# Mutating a nanobody against an alpha-1,2-fucosyltransferase

The target is the alpha-1,2-fucosyltransferase of Chryseobacterium manosquense.

Target sequence: MTQNKTVINIRRGDFYKENSCTPSSFDQVSYIKKVKNIYPELFYYPIEIVSDDIDWCINNFQFLDSVCFREKSSPVEDFIAICTAKNLIISNSTFSYWGGYVCKYLSKENIIIAPNFGSTLYHNHIAVQLHPEWSIVDVINK

Starting nanobody, numbered sequentially rather than by an antibody scheme: QVQLQESGGGLVQAGGSLRLSCAASGNVSMNFHKGWYRQAPGKEREFVAAIHKFQNVVYADSVKGRFTISRDNAKNTVYLQMNSLKPEDTAVYYCASTLLNYWGQGTQVTVSS

All structures and mutation effects here come from computational predictions, not measurements.

## Phe32Asn

Problem: The binder's Phe32, in CDR1, has no lasting contact with the target. What happens when it becomes a small, polar asparagine?

Solution: The mutation is predicted to be neutral, and the starting design remains the running best. Asn32 finds no regular partner either, which probably explains the indifference.

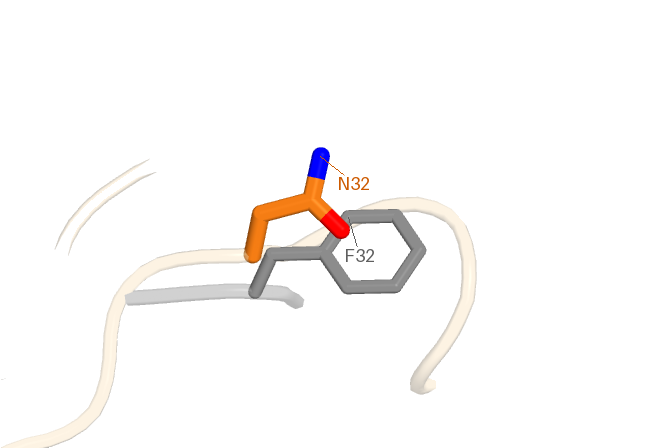
Phe32Asn, with the old side chain gray and the new one orange; target residues, blue in other close-ups, are too distant to appear. Each close-up shows one of several predicted models, with close polar atoms joined by dashes; the discussion ignores those that don't recur across predictions.

## His52Asn

Problem: In CDR2, His52 rests against the target's Tyr39 and Ile111 and hydrogen-bonds to its Glu41. How does asparagine compare?

Solution: It ranks worse, and the mutant cannot be placed reliably on the target. Asparagine can still donate a hydrogen bond, so the missing ring surface is the likelier cause.

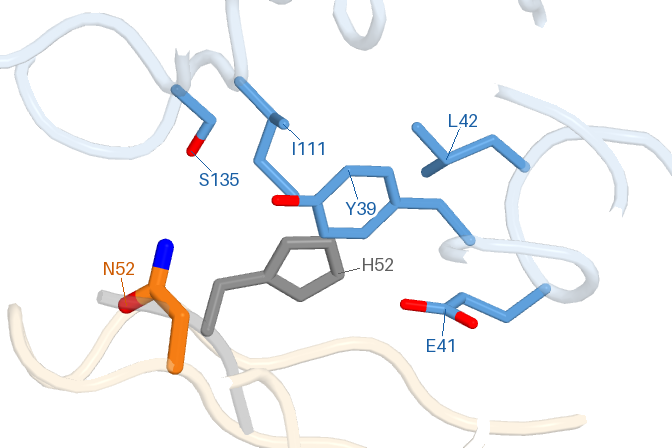
His52Asn, overlaid on the earlier pose near target Tyr39, Glu41 and Ile111.

## Asn56Arg

Problem: Asn56, also in CDR2, hydrogen-bonds to the target backbone at Lys108 and Glu109 and touches target Ile111. What does a long, positively charged arginine do here?

Solution: The mutation is predicted to be beneficial and joins the running best. Arg56 bonds to the backbone of target Lys86 and Glu109 and to Asn87, while lying against Glu109 and Ile111. Its reach and multiple hydrogen-bond donors probably suit these scattered acceptors. Elsewhere, binder Tyr37, Lys53 and Val58 gain contacts with target Pro40, Trp134 and Tyr45, respectively.

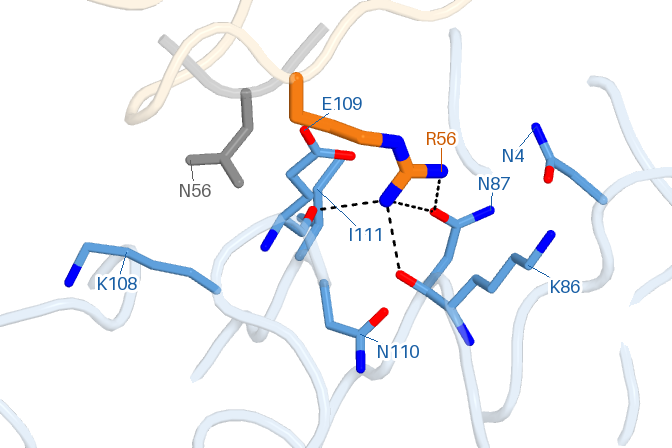
Asn56Arg among target Lys86, Asn87, Glu109 and Ile111.

## Phe54Ser

Problem: The CDR2 residue Phe54 leans on the target's Lys104 and Glu133. What follows from trading its ring for serine's small hydroxyl side chain?

Solution: The mutant ranks far worse, with no dependable binding pose. Charged residues have hydrocarbon stems, and a ring plausibly covers those in a way serine cannot.

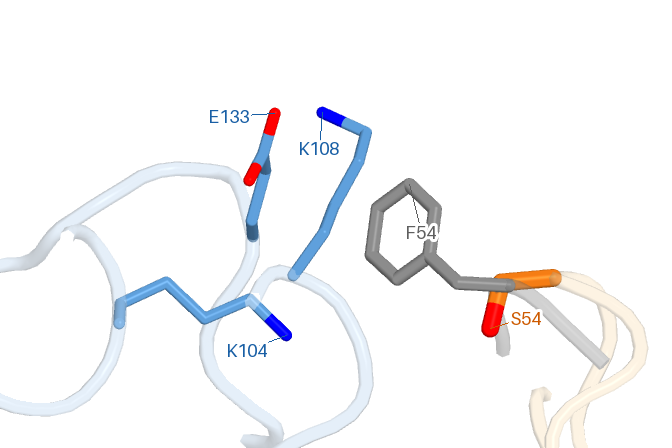
Phe54Ser, overlaid on the earlier pose beside target Lys104, Lys108 and Glu133.

## Phe54Met + Arg56Lys

Problem: Methionine replaces the binder's ring beside target Lys104 and Glu133, while lysine replaces the arginine bonded to target Lys86, Asn87 and Glu109. How do these conservative swaps fare?

Solution: Together they are predicted to be strongly deleterious, leaving the pose uncertain. Hydrophobicity and charge are preserved, so ring shape or arginine's hydrogen-bond geometry may matter more.

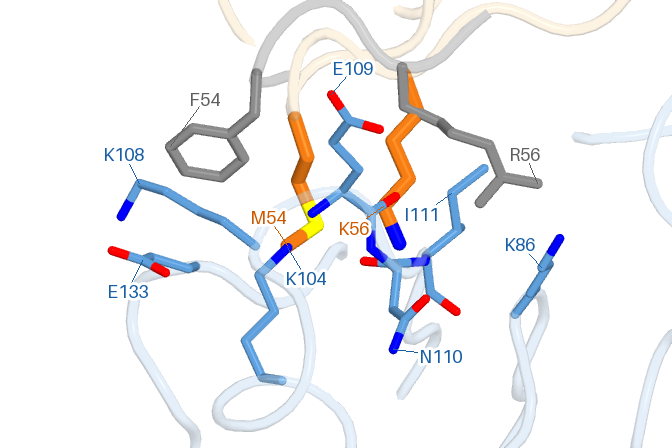
Phe54Met + Arg56Lys on the earlier pose, with target Lys86, Lys104, Glu109 and Glu133.

## His33Ser + Phe54Val

Problem: His33 in CDR1 touches target Tyr39 and hydrogen-bonds to Glu41, while binder Phe54 meets target Lys104 and Glu133. What if both shrink?

Solution: This pair ranks far worse, and no trustworthy complex emerges. Removing two rings probably costs packing on two patches, though neither mutation can be blamed alone.

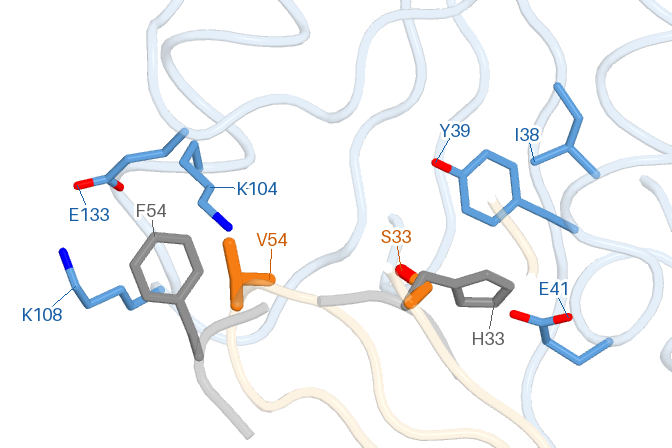
His33Ser + Phe54Val on the earlier pose, with target Tyr39, Glu41, Lys104 and Glu133.

## Arg56Gln + Val58Gly

Problem: In CDR2, Arg56 bonds to target Lys86, Asn87 and Glu109, and Val58 contacts target Glu41 and Tyr45. What do glutamine and glycine offer?

Solution: The prediction is strongly deleterious, without a settled pose. Glutamine has less reach and glycine has no side chain, so lost hydrogen bonds, lost packing or a looser loop could each contribute.

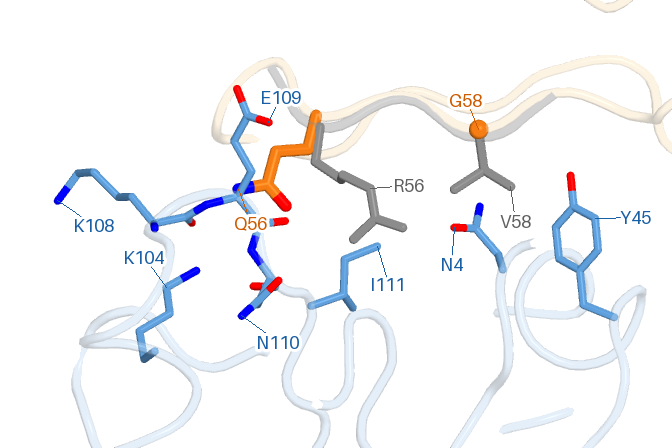
Arg56Gln + Val58Gly on the earlier pose, near target Tyr45, Glu109 and Ile111.

## His52Leu + Phe54Leu

Problem: Binder His52 meets target Tyr39, Glu41 and Ile111, and binder Phe54 meets target Lys104 and Glu133. How does leucine serve at both positions?

Solution: The mutant ranks far worse and has no reliable placement. Leucine is neither flat nor a side-chain hydrogen-bond donor, suggesting that hydrophobicity alone is insufficient at one or both sites.

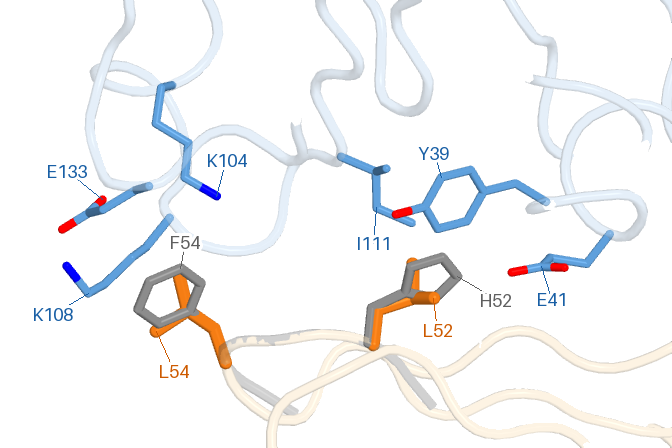
His52Leu + Phe54Leu on the earlier pose, with target Tyr39, Glu41, Ile111 and Glu133.

## Arg56His + Thr98Tyr

Problem: Binder Arg56 reaches target Lys86, Asn87 and Glu109. Thr98, in CDR3, touches target Ile38 and bonds to its backbone. What happens with rings in both places?

Solution: The combination is predicted to be highly deleterious, and its pose is unresolved. Histidine may fall short of arginine's partners, or tyrosine may crowd the target helix.

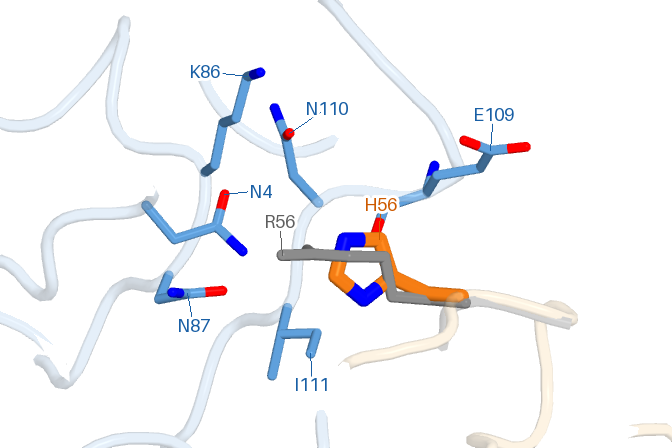
Arg56His, overlaid on the earlier pose near target Lys86, Asn87 and Glu109.

## His52Trp + Leu100Asn

Problem: Binder His52 contacts target Tyr39, Glu41 and Ile111, whereas Leu100 in CDR3 has no consistent partner. What comes of enlarging the first and making the second polar?

Solution: The mutant ranks far better, and both mutations enter the running best. Trp52 keeps histidine's contacts, including the Glu41 hydrogen bond, and adds target Leu42 and Ile113. Asn100 has no regular contact, while binder Tyr37 and Lys53 let go of target Pro40 and Trp134. The larger ring plausibly fills a hydrophobic patch more completely, although neither mutation is tested alone.

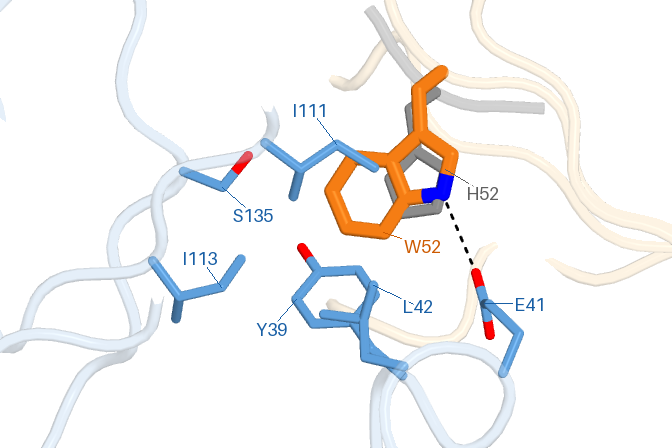
His52Trp among target Tyr39, Glu41, Leu42, Ile111 and Ile113.

## His33Arg

Problem: Binder His33 sits against target Tyr39 and bonds to Glu41. What does arginine do beside that acidic residue?

Solution: It is predicted to be deleterious. Arg33 keeps the Tyr39 contact, forms a salt bridge with Glu41 and bonds to the backbone of target Ile38, and a few contacts appear elsewhere. However, binder Thr98 loses its own bond to that backbone. Competition may be the cost, but the contacts do not fully explain the result.

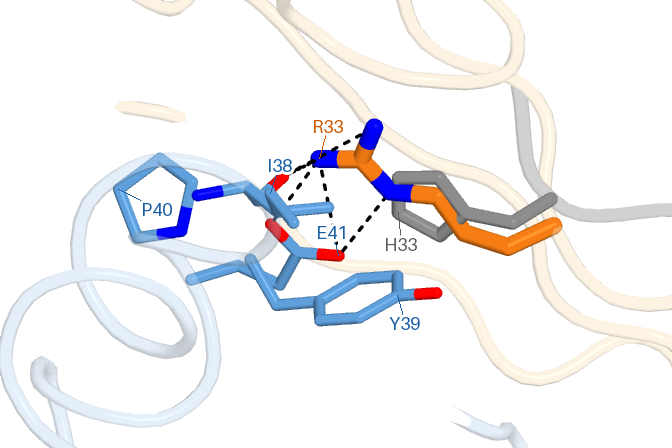
His33Arg beside target Ile38, Tyr39, Pro40 and Glu41.

## His33Arg + Thr98Asn

Problem: Arginine again replaces binder His33 beside target Tyr39 and Glu41. What if binder Thr98, the partner of target Ile38, also becomes asparagine?

Solution: This mutant also ranks worse than the running best. Arg33 repeats its contacts, Asn98 makes a backbone hydrogen bond with target Tyr39, and framework residues Tyr37 and Phe47 reach target Pro40. Binder positions 98 and 99 both stop packing against Ile38, which may outweigh those gains.

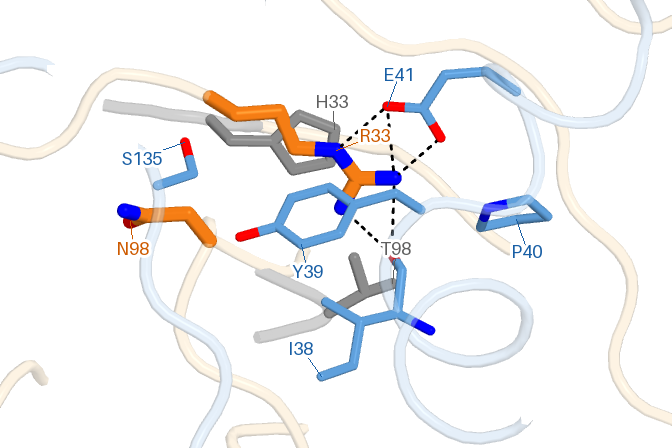
His33Arg + Thr98Asn with target Ile38, Tyr39, Pro40 and Glu41.

## Trp52Pro + Thr98Asn

Problem: Binder Trp52 covers target Tyr39, Leu42, Ile111 and Ile113 and bonds to Glu41, while binder Thr98 holds target Ile38. How do proline and asparagine compare?

Solution: They are predicted to be strongly deleterious, giving no credible pose. Proline lacks tryptophan's broad surface and NH donor and may distort CDR2, though Thr98Asn could contribute too.

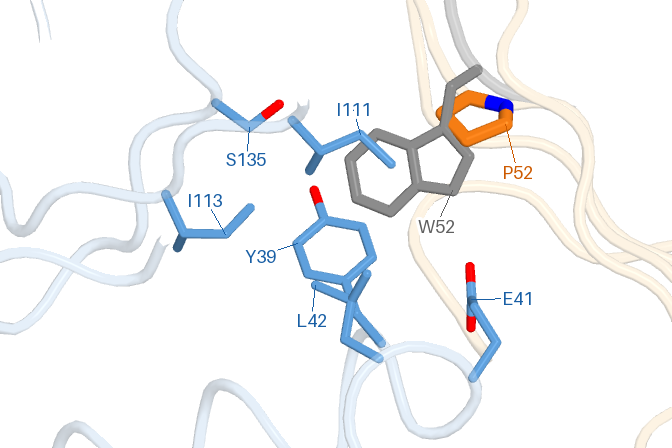
Trp52Pro, overlaid on the earlier pose near target Tyr39, Glu41, Leu42 and Ile111.

## Trp52Ile + Leu99Ile

Problem: Binder Trp52 spans the target's hydrophobic patch beside Glu41, and Leu99 in CDR3 touches target Ile38. What if both become isoleucine?

Solution: The mutant ranks far worse, and its placement is uncertain. Losing the broad ring and its hydrogen bond is a plausible cause, but altered branching at position 99 may also matter.

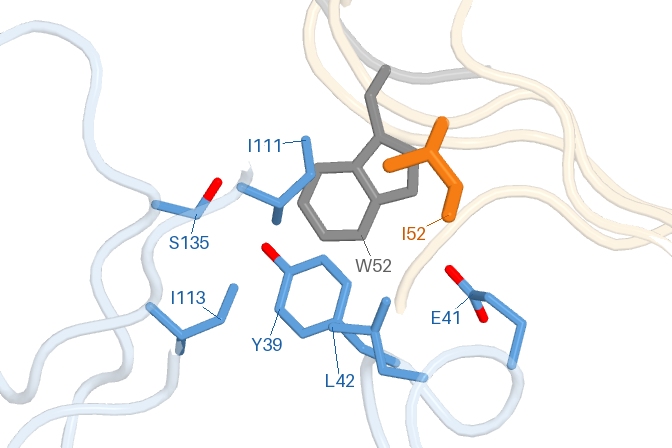
Trp52Ile with target Tyr39, Glu41, Leu42, Ile111 and Ile113.

## Arg56Val + Thr98Trp

Problem: Binder Arg56 bonds to the target backbone at Lys86 and Glu109, as binder Thr98 does at Ile38. How do more hydrophobic residues fare?

Solution: A strongly deleterious effect is predicted, with no well-defined complex. Valine's side chain cannot make those bonds, and tryptophan may be too bulky for threonine's place.

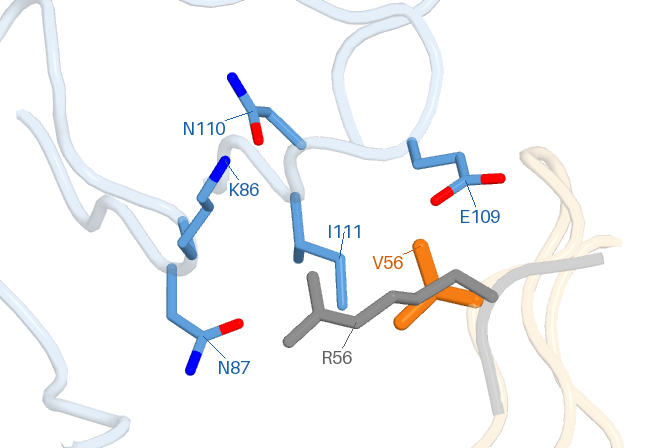
Arg56Val, overlaid on the earlier pose near target Lys86, Asn87 and Glu109.

## Phe32Asn + Phe54Tyr

Problem: Binder Phe32 still lacks a stable partner, and binder Phe54 now rests on target Lys108 and Glu133. What happens when the first becomes asparagine and the second gains a hydroxyl?

Solution: The pair ranks better and becomes the running best. Tyr54 retains the ring's packing and adds a hydrogen bond to Glu133, while binder Leu99 picks up target Tyr39. Asn32 has no lasting contact and is neutral alone in the starting design, so tyrosine is the likely source of the gain.

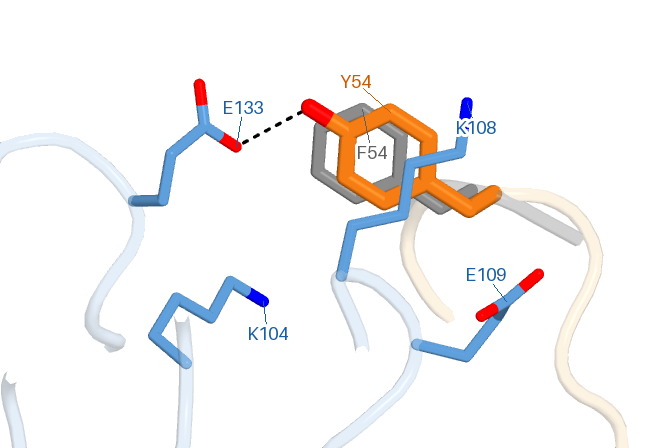
Phe54Tyr beside target Lys104, Lys108, Glu109 and Glu133.

## Tyr54Ser + Leu99Ser

Problem: Binder Tyr54 engages target Lys108 and Glu133, and binder Leu99 lies against target Ile38, Tyr39 and Val137. What does serine do at both sites?

Solution: The mutant ranks far worse. Ser54 only grazes target Lys108 and Glu109, and Ser99 scarcely reaches Ile38 and Tyr39. Binder Lys53 loses a salt bridge with Glu133 and binder Arg56 loses its packing against Glu109, although binder Ala50 gains target Glu41. The serines are probably too small to support these parts of the interface.

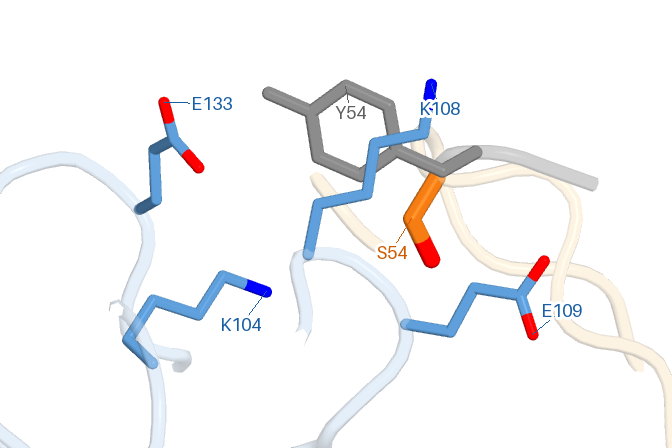
Tyr54Ser beside target Lys104, Lys108, Glu109 and Glu133.

## Phe32Asn + His52Trp + Phe54Tyr + Asn56Arg + Leu100Asn

The best design overall carries these five mutations. It ranks far better than the start and has a confidently predicted interface.

Final sequence: QVQLQESGGGLVQAGGSLRLSCAASGNVSMNNHKGWYRQAPGKEREFVAAIWKYQRVVYADSVKGRFTISRDNAKNTVYLQMNSLKPEDTAVYYCASTLNNYWGQGTQVTVSS

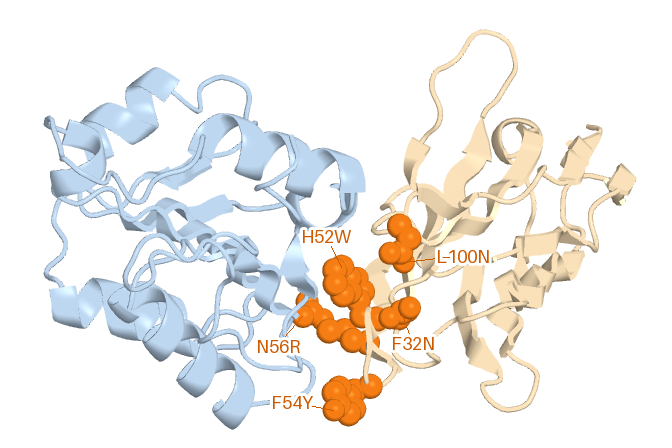
The final complex, with the target pale blue, the binder pale orange and side chains that differ from the start as orange spheres.

## What this target wants from a binder

The predictions favor a CDR2 whose side chains both pack and hydrogen-bond. That means tryptophan at 52 to cover the target's hydrophobic patch and bond to its Glu41, tyrosine at 54 to lie along target Lys108 and bond to Glu133, and arginine at 56 to reach target Asn87 and the Lys86 backbone. Binder Lys53 adds a salt bridge to Glu133.

Around this core, the favored design keeps His33, Phe47 and Val58 against target Glu41, with compact, polar Thr98 and hydrophobic Leu99 against target Ile38. Binder positions 32 and 100 make no regular contact and accept asparagine.

The predictions disfavor giving up the rings at 52 and 54, shortening Arg56, or replacing Thr98 and Leu99, though much of that evidence comes from paired mutations. They also disfavor arginine at 33, where a new salt bridge comes with a worse ranking.